The target is a minor curlin subunit from Pseudomonas, and the binder is a 66-residue minibinder.

Target sequence: MKRHAPFAATMALILQSGAAFAFDLLDNGDLAGNADLYEARQVIAGELQLHISQQGQHNLAMLDQQGDSLLGGIVQQGSHHEAYLLQQGSNLMASIWQQGYGNQAAILQFGYGNEAQIIQAGAHNTASIEQSGSGLYGRITQVGVGLHAQVRQR

Starting binder: MKIPAIDVIEFNRTGKDFDPEERKKLVEQAKENFRKRGYDPDKIKEYEQKDSDDDDSLLIVIYYED

The predicted pose of the binder on its target:
């Protein structure tokens, strides 16, 4: 029986660290390989796809999907990471990958056909992507300590 | 004046210099990602900025300007 996708449907998931999945996502020293994992996945028409993997302590992930044909993913490895992902619209793809300590990331997508990715490796890095248009592609890669980047696309 | 595609790469390496080969790999991956999504390679632009204090941080922006 299909219980699919009401339009005003909101899928909000809040996880705090204390559970660990064994993912084969980590490639020590190959940031490009790790960053490509979610790029190989496809948005599936009419589906809401949500993936959260947390390994370590005190990681916070919030993911809120409103619409249809959405793919959102958060992978946190280490401690004290914070990730927030909001998708509102259709045909949207977003992923956040954090490794290390105390990294903060936010992706906010509004509209149609947008794709965003944040990759953070290190400590106390802050990144955000906001997309409010259609057909947009945005990516932030941070490697280090105390880096700060913001992308806004329309 | 739209920038429909942008890849921001930012790094510093406390206590360790960033591997130049990894930098090159990230930049080439960004360009390949644009190509896979249909962006004209002739319109891909690059911008690079180093921190004014020294070589402790590097910002690379690869983008497509329509």
């Amino acid at each position: 029986m299909k219980r699919h996708a009401p339009f005003a449907a909101t899928m909000a998931l809040i996880l705090q660290s204390g559970a660990a999945f064994a993912f084969d996502l980590l490639d020590n020293g190959d940031l490009a390989g790790n960053a490509d994992l979610y790029e190989a996945r496809q948005v599936i028409a009419g589906e809401l796809q949500l993936h959260i993997s947390q390994q370590g302590q005190h990681n916070l992930a919030m993911l809120d999907q409103q619409g249809d044909s959405l793919l959102g993913g958060i992978v946190q490895q280490g401690s004290h990471h914070e990730a927030y992902l909001l998708q509102q619209g259709s045909n949207l793809m977003a992923s956040i990958w954090q490794q290390g300590y105390g990294n903060q990331a936010a992706i906010l997508q509004f509209g149609y056909g947008n794709e965003a990715q944040i990759i953070q490796a290190g400590a106390h890095n802050t990144a955000s992507i906001e997309q409010s248009g259609s057909g947009l592609y945005g990516r932030i890669t941070q490697v280090g300590v105390g880096l700060h980047a913001q992308v806004r696309q329309r | 004046m739209k920038i429909p595609a942008i890849d921001v790469i930012e790094f510093n390496r406390t206590g360790k210099d960033f591997d130049p080969e990894e930098r090159k790999k990230l930049v080439e991956q960004a360009k390949e990602n644009f190509r896979k999504r249909g962006y004209d390679p002739d319109k891909i632009k690059e911008y690079e900025q180093k921190d004014s204090d020294d070589d402790d941080s590097l910002l690379i922006v690869i983008y497509y300007e329509d």

The site centres on the target's strand from Leu136 to Val145, which the binder's first strand joins through backbone hydrogen bonds. Nearby lie the target's Glu115, the stretch from Leu147 to Gln153, and helical residues such as Glu39. All structures and changes in binding here come from computation, with nothing measured in the lab. Edits are always to the binder, and each variant is compared with the incumbent, the best design so far.

What happens with proline in place of Ala5 and aspartate in place of Asn12?

Prediction: The variant scores far below the starting design. Pro5 still rests on the target's Tyr137, but the binder's Pro4 loses its backbone bond to that residue, perhaps because consecutive prolines constrain the chain. Asp12 keeps its hydrogen bonds but leaves the target's Leu147.

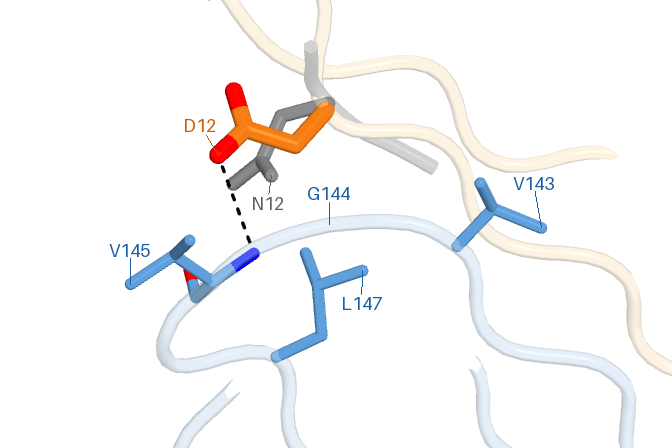
Aspartate in place of Asn12 near Val143 to Val145 and Leu147, with the old side chain gray, the new orange and target residues blue. Each close-up shows one of several predicted models, with close polar atoms joined by dashes; a bond that most other predictions lack is treated as absent in the text.

What about glutamine in place of Asp7 and tyrosine in place of Lys25?

Prediction: Binding is expected to weaken sharply, and no reliable pose emerges. Asp7 lay against the target's Arg139, and Lys25 formed a salt bridge with its Asp30. Removing both charges may cost attraction.

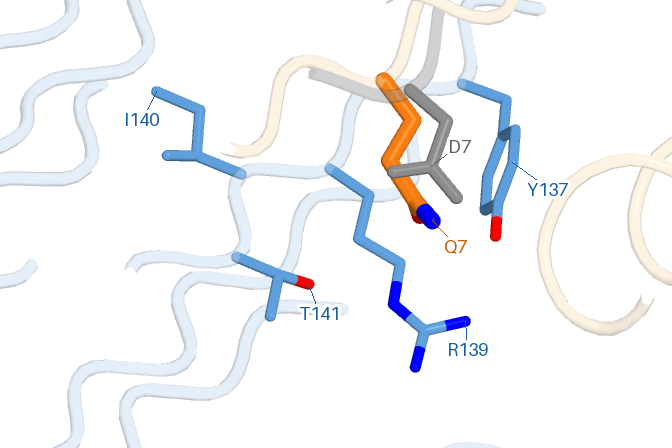
Glutamine in place of Asp7 near the target's Tyr137 and Arg139, with the designs superimposed.

How do glutamate in place of Asp7, alanine in place of Glu10 and glutamine in place of Leu59 fare?

Prediction: They come out ahead and are carried forward. Glu7 keeps the negative charge against the target's Arg139, and its longer side chain also hydrogen-bonds to Tyr137. Gln59 bonds to the target's His148 backbone, where leucine had no stable contact. Ala10 keeps the strand pairing but gives up contacts with the target's Gln142 and Leu147. No single edit can claim the gain.

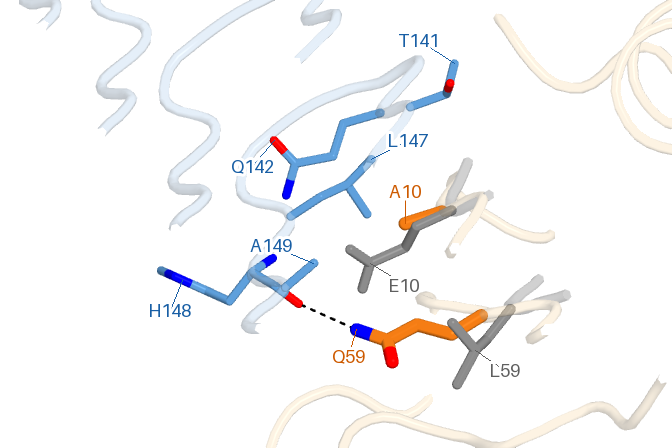
Alanine in place of Glu10 and glutamine in place of Leu59 near the target's Gln142, Leu147 and His148.

What follows from serine in place of Asn12 and tyrosine in place of Phe34?

Prediction: This variant falls far behind. Ser12 pairs with the target's Val143 backbone but lacks asparagine's hydrogen bond to Val145, possibly because it is shorter. Either ring at position 34 lies against the target's Tyr137.

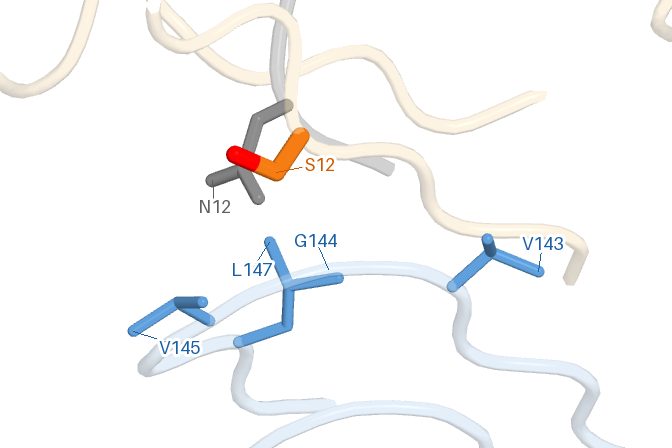
Serine in place of Asn12 near the target's Val143 to Val145.

And leucine in place of Ile9 with phenylalanine in place of Glu22?

Prediction: The pair is predicted to strengthen binding and joins the incumbent. Glu22 sat near the like charge of the target's Asp30, whereas Phe22, in the binder's helix, settles on its Val143. Leu9 meets the target's Thr141, which isoleucine only grazed. Less repulsion and better packing plausibly both help.

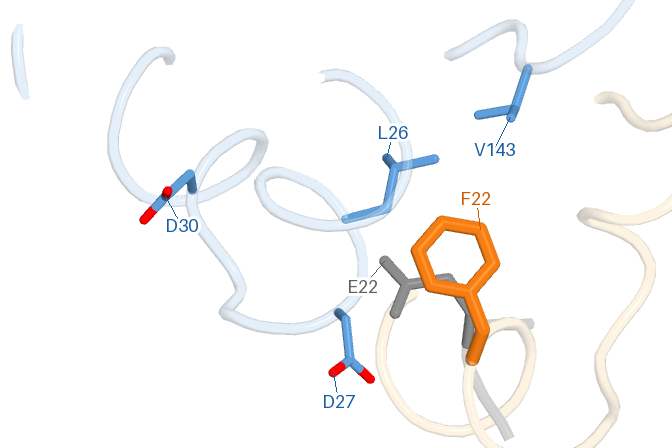
Phenylalanine in place of Glu22 near the target's Asp30 and Val143.

What do tyrosine in place of Val8 and alanine in place of Lys25 do?

Prediction: They score below the incumbent. Tyr8 adds packing on the target's Ile140, Ala149 and Val151, but the binder's Gln59 loses its bond to His148, so the ring may disturb its neighbours. Position 25 loses only a glancing contact with the target's Asn28.

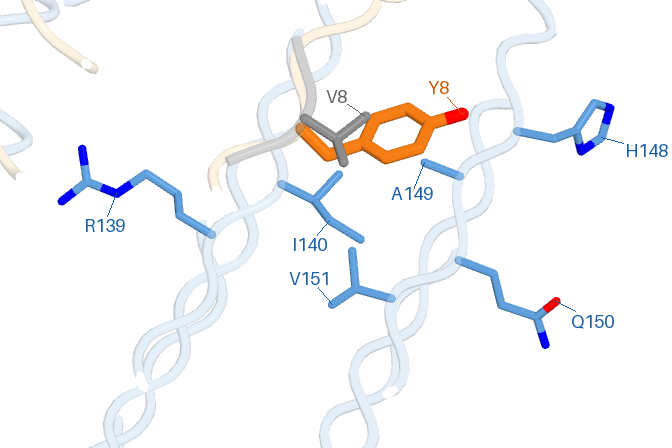
Tyrosine in place of Val8 near the target's Ile140, Ala149 and Val151.

What comes of lysine in place of Glu7, glutamine in place of Asn33 and leucine in place of Lys36?

Prediction: Modelled binding weakens greatly, leaving no dependable pose. Lys7 would put a positive charge beside the target's Arg139, and Leu36 cannot keep lysine's salt bridge to its Glu39. Either could matter, while Asn33 made only faint contacts.

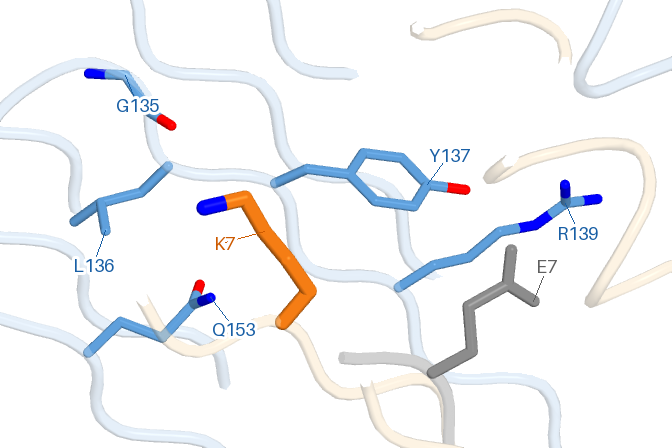
Lysine in place of Glu7 near the target's Tyr137 and Arg139, with the designs superimposed.

How about alanine in place of Ile6 and leucine in place of Glu7?

Prediction: The variant scores far lower and docks elsewhere, at the target's Leu50, Met62, Asp64 and Gln65. Ile6 had leaned on the target's Gln153, and Glu7 on its Tyr137 and Arg139. Losing bulk at one position and charge at the next may loosen the original pairing.

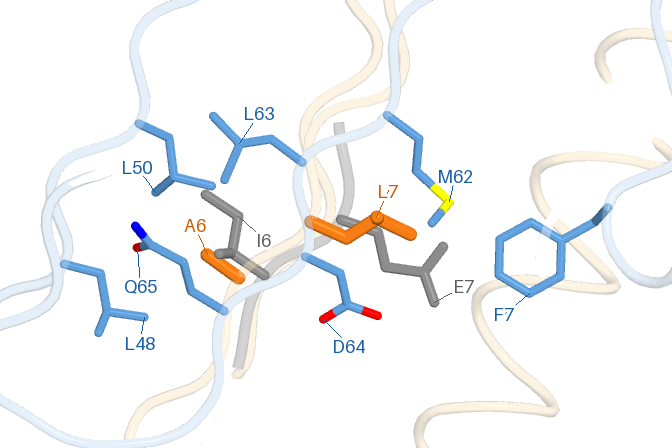
Alanine in place of Ile6 and leucine in place of Glu7 near the target's Leu50 and Met62 to Gln65, with the designs superimposed.

Where do methionine in place of Asn12 and arginine in place of Lys25 land?

Prediction: They land behind the incumbent. Met12 covers the target's Gly144, Val145 and Leu147 but loses the hydrogen bond to Val145, suggesting that packing does not replace it. Arg25, like lysine, just brushes the target's Asn28.

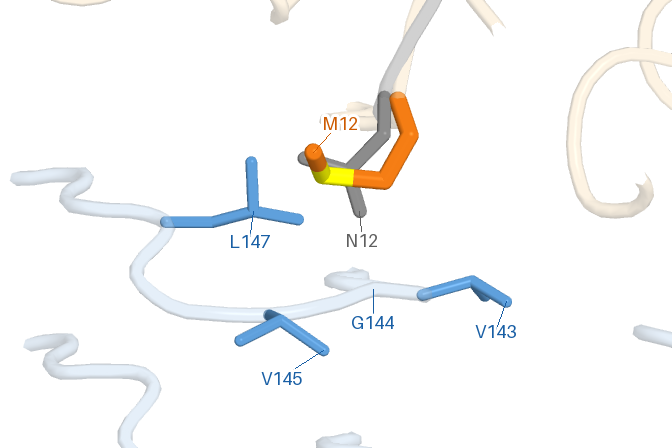
Methionine in place of Asn12 near the target's Gly144, Val145 and Leu147.

What is the effect of lysine in place of Ile3 and asparagine in place of Arg37?

Prediction: Computed binding is much weaker, and the pose shifts. Arg37 reached from the helix to form salt bridges with the target's Glu39 and Glu115, while the short, neutral Asn37 holds nothing steadily. Lys3 touches the target's Gly135, and positions 3 and 4 both lose backbone bonds to its Gln153.

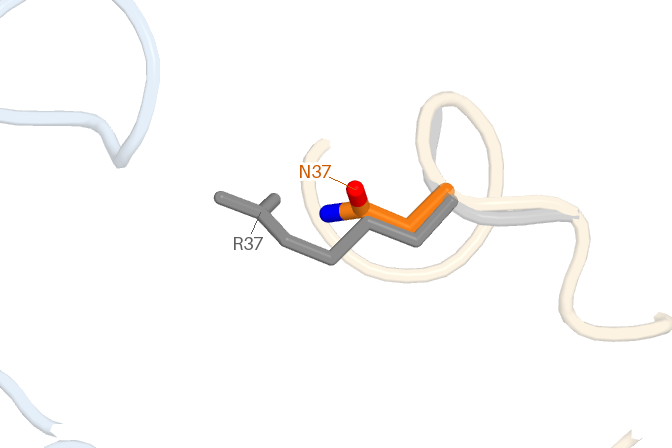
Asparagine in place of Arg37, with the designs superimposed.

What about tyrosine in place of Phe22 and glutamate in place of Asp54?

Prediction: The variant scores about level, so the incumbent stays. Either ring rests on the target's Val143, and the added hydroxyl seems immaterial. Asp54 hardly touched the target's Gly146, so Glu54 has little to lose.

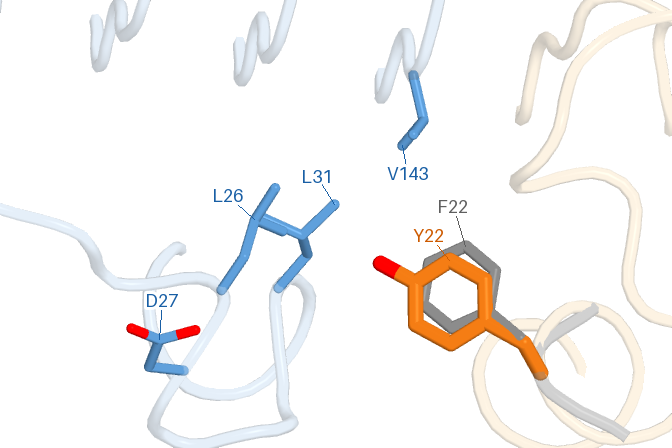
Tyrosine in place of Phe22 near the target's Leu31 and Val143.

How do isoleucine in place of Glu7, isoleucine in place of Phe11 and tyrosine in place of Arg37 fare?

Prediction: They come out far behind, without a trustworthy pose. The edits remove the acid beside the target's Arg139, the ring on its Val143 and the positive charge at its Glu39 and Glu115. These losses cannot be separated.

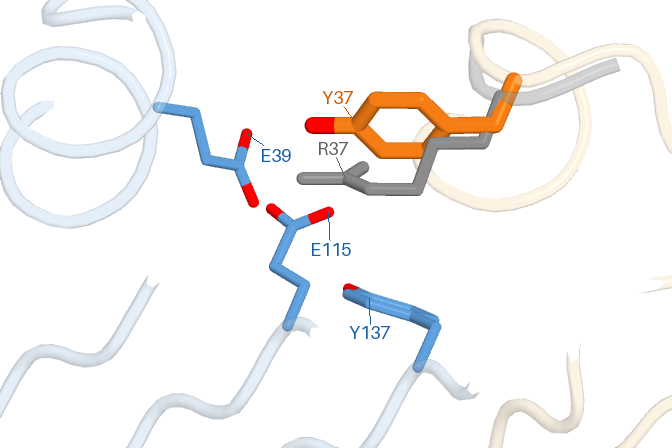
Tyrosine in place of Arg37 near the target's Glu39, Glu115 and Tyr137, with the designs superimposed.

What happens with serine in place of Ile3 and isoleucine in place of Val27?

Prediction: This variant scores above the incumbent and replaces it. Ser3 keeps the same backbone bond to the target's Gln153, and position 27 has no lasting target contact before or after. The contacts leave the gain unexplained.

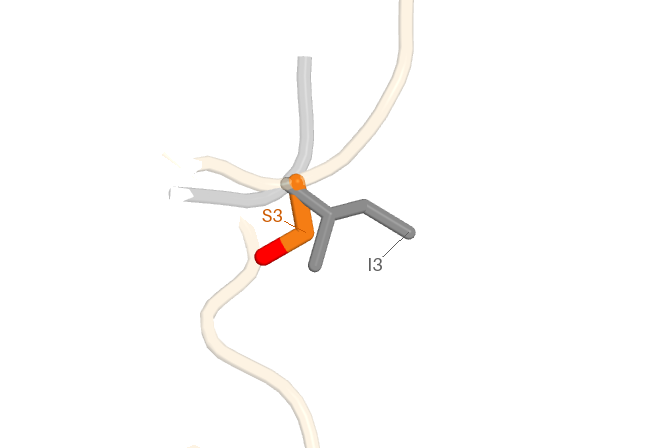
Serine in place of Ile3.

And leucine in place of Arg37 with glutamate in place of Asp54?

Prediction: The pair is predicted to weaken binding. Leu37 still leans on the target's Tyr137 but loses the salt bridges to its Glu39 and Glu115. Since Glu54 also appeared in the variant that scored level, the missing charge is the likelier cause.

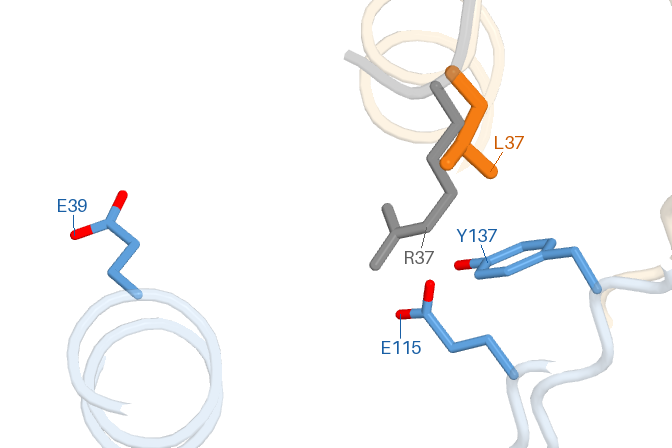
Leucine in place of Arg37 near the target's Glu39, Glu115 and Tyr137.

What follows from lysine in place of Pro4 and glutamine in place of Glu7?

Prediction: The variant drops far below the incumbent and binds in another pose. Lys4 meets the target's Gly46, Leu48 and Gly67, and Gln7 its Asp64, abandoning Tyr137. Glutamine has glutamate's length without its charge, which may matter, though the lost proline could too.

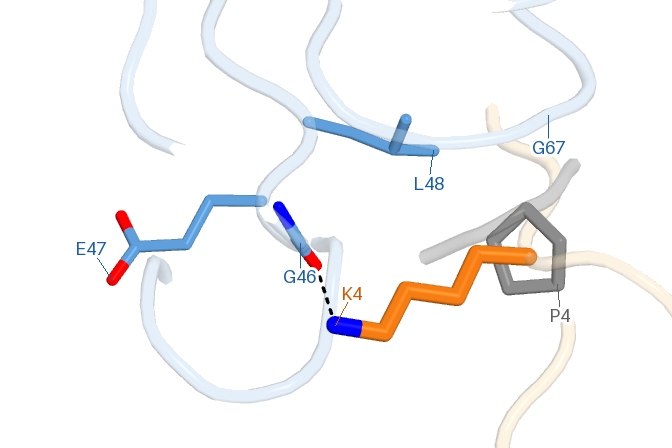
Lysine in place of Pro4 near the target's Gly46 to Leu48 and Gly67, with the designs superimposed.

What do valine in place of Pro4 and glutamine in place of Val8 do?

Prediction: Binding is expected to weaken greatly. Yet both positions keep their backbone bonds, Val4 adds the target's Leu136, and Gln8 reaches its Gln150 and Val151. The contacts do not explain this, though losing proline's rigidity or valine's strand preference might.

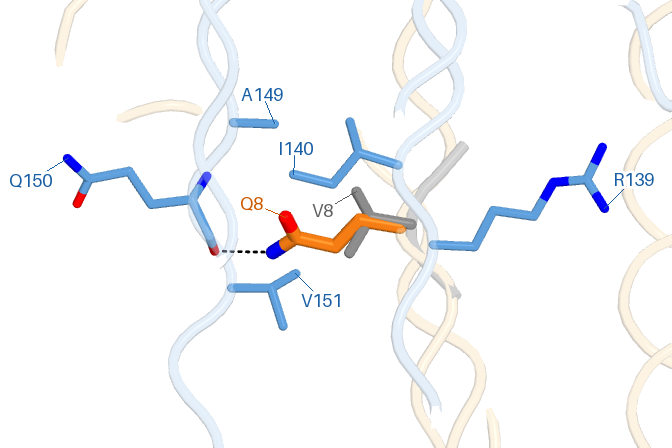
Glutamine in place of Val8 near the target's Gln150 and Val151.

What comes of methionine in place of Ser3, tyrosine in place of Asn12 and valine in place of Phe22?

Prediction: They score far below the incumbent. Tyr12 pairs with the target's Val143 but loses its Val145 and Leu147. The smaller Val22 keeps the target's Val143 but loses Asn28, while Met3 retains the backbone bond to its Gln153. Either loss may contribute.

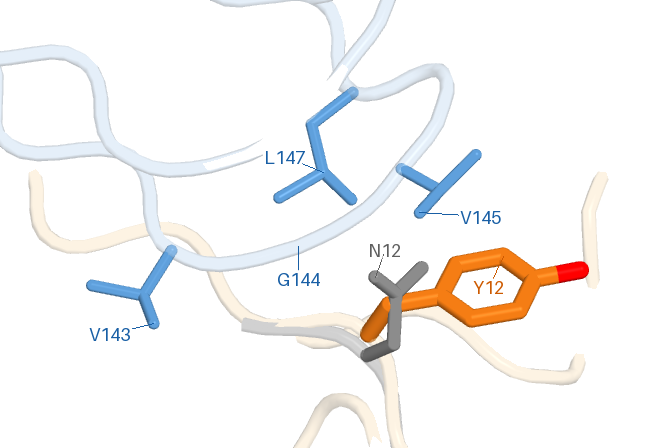
Tyrosine in place of Asn12 near the target's Val143 to Val145 and Leu147.

How about tyrosine in place of Ala5 and asparagine in place of Phe11?

Prediction: This pair comes out far behind. Tyr5 lies on the target's Tyr137 as alanine did, but Glu7's hydrogen bond to that residue disappears, possibly through crowding. The small, polar Asn11 only skims the target's Val143, which phenylalanine covered.

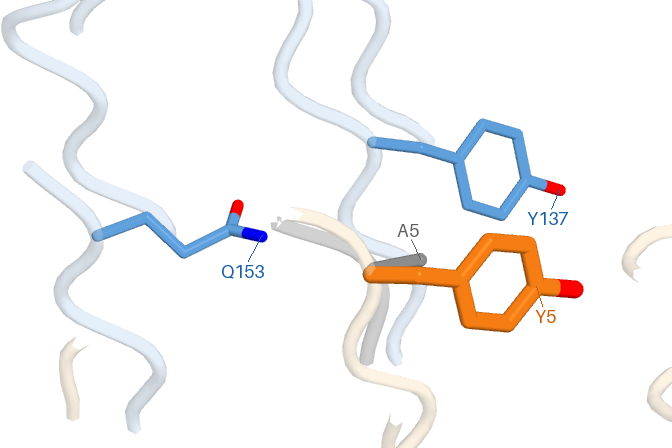
Tyrosine in place of Ala5 near the target's Tyr137 and Gln153.

The best design carries Ser3, Glu7, Leu9, Ala10, Phe22, Ile27 and Gln59. It scores far above the start, with a confidently predicted interface.

Final binder: MKSPAIEVLAFNRTGKDFDPEFRKKLIEQAKENFRKRGYDPDKIKEYEQKDSDDDDSLQIVIYYED

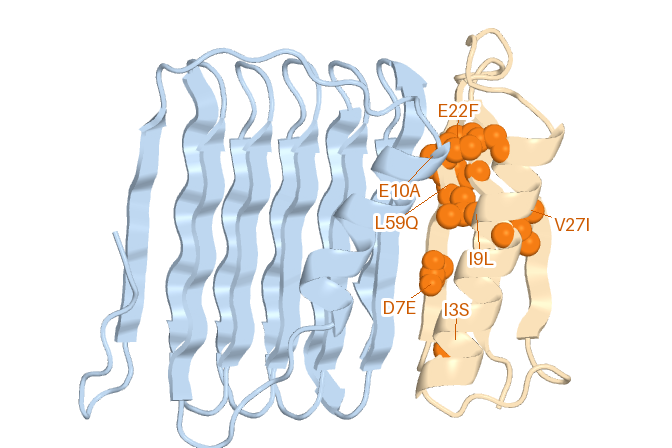
The final complex, with the target pale blue, the binder pale orange and side chains that differ from the start as orange spheres.

What does this target want from a binder? Edits came in groups, so each preference is an inference. The predictions favor a strand whose positions 4, 6, 8 and 10 pair with the target's Tyr137, Arg139, Thr141 and Val143. They favor an acid at binder position 7 beside Arg139, and arginine at 37 facing Glu39 and Glu115. Aromatic rings at 11 and 22 suit the hydrophobic Val143, and glutamine at 59 reaches the His148 backbone. Asparagine at 12 both bonds to Val145 and packs on Leu147, a combination no replacement achieves.

The predictions also favor keeping the binder's Pro4, Ala5, Ile6 and Val8. They argue against removing the charges at 7 and 37, placing an acid near the target's Asp30, or adding bulk to the strand merely to gain contacts.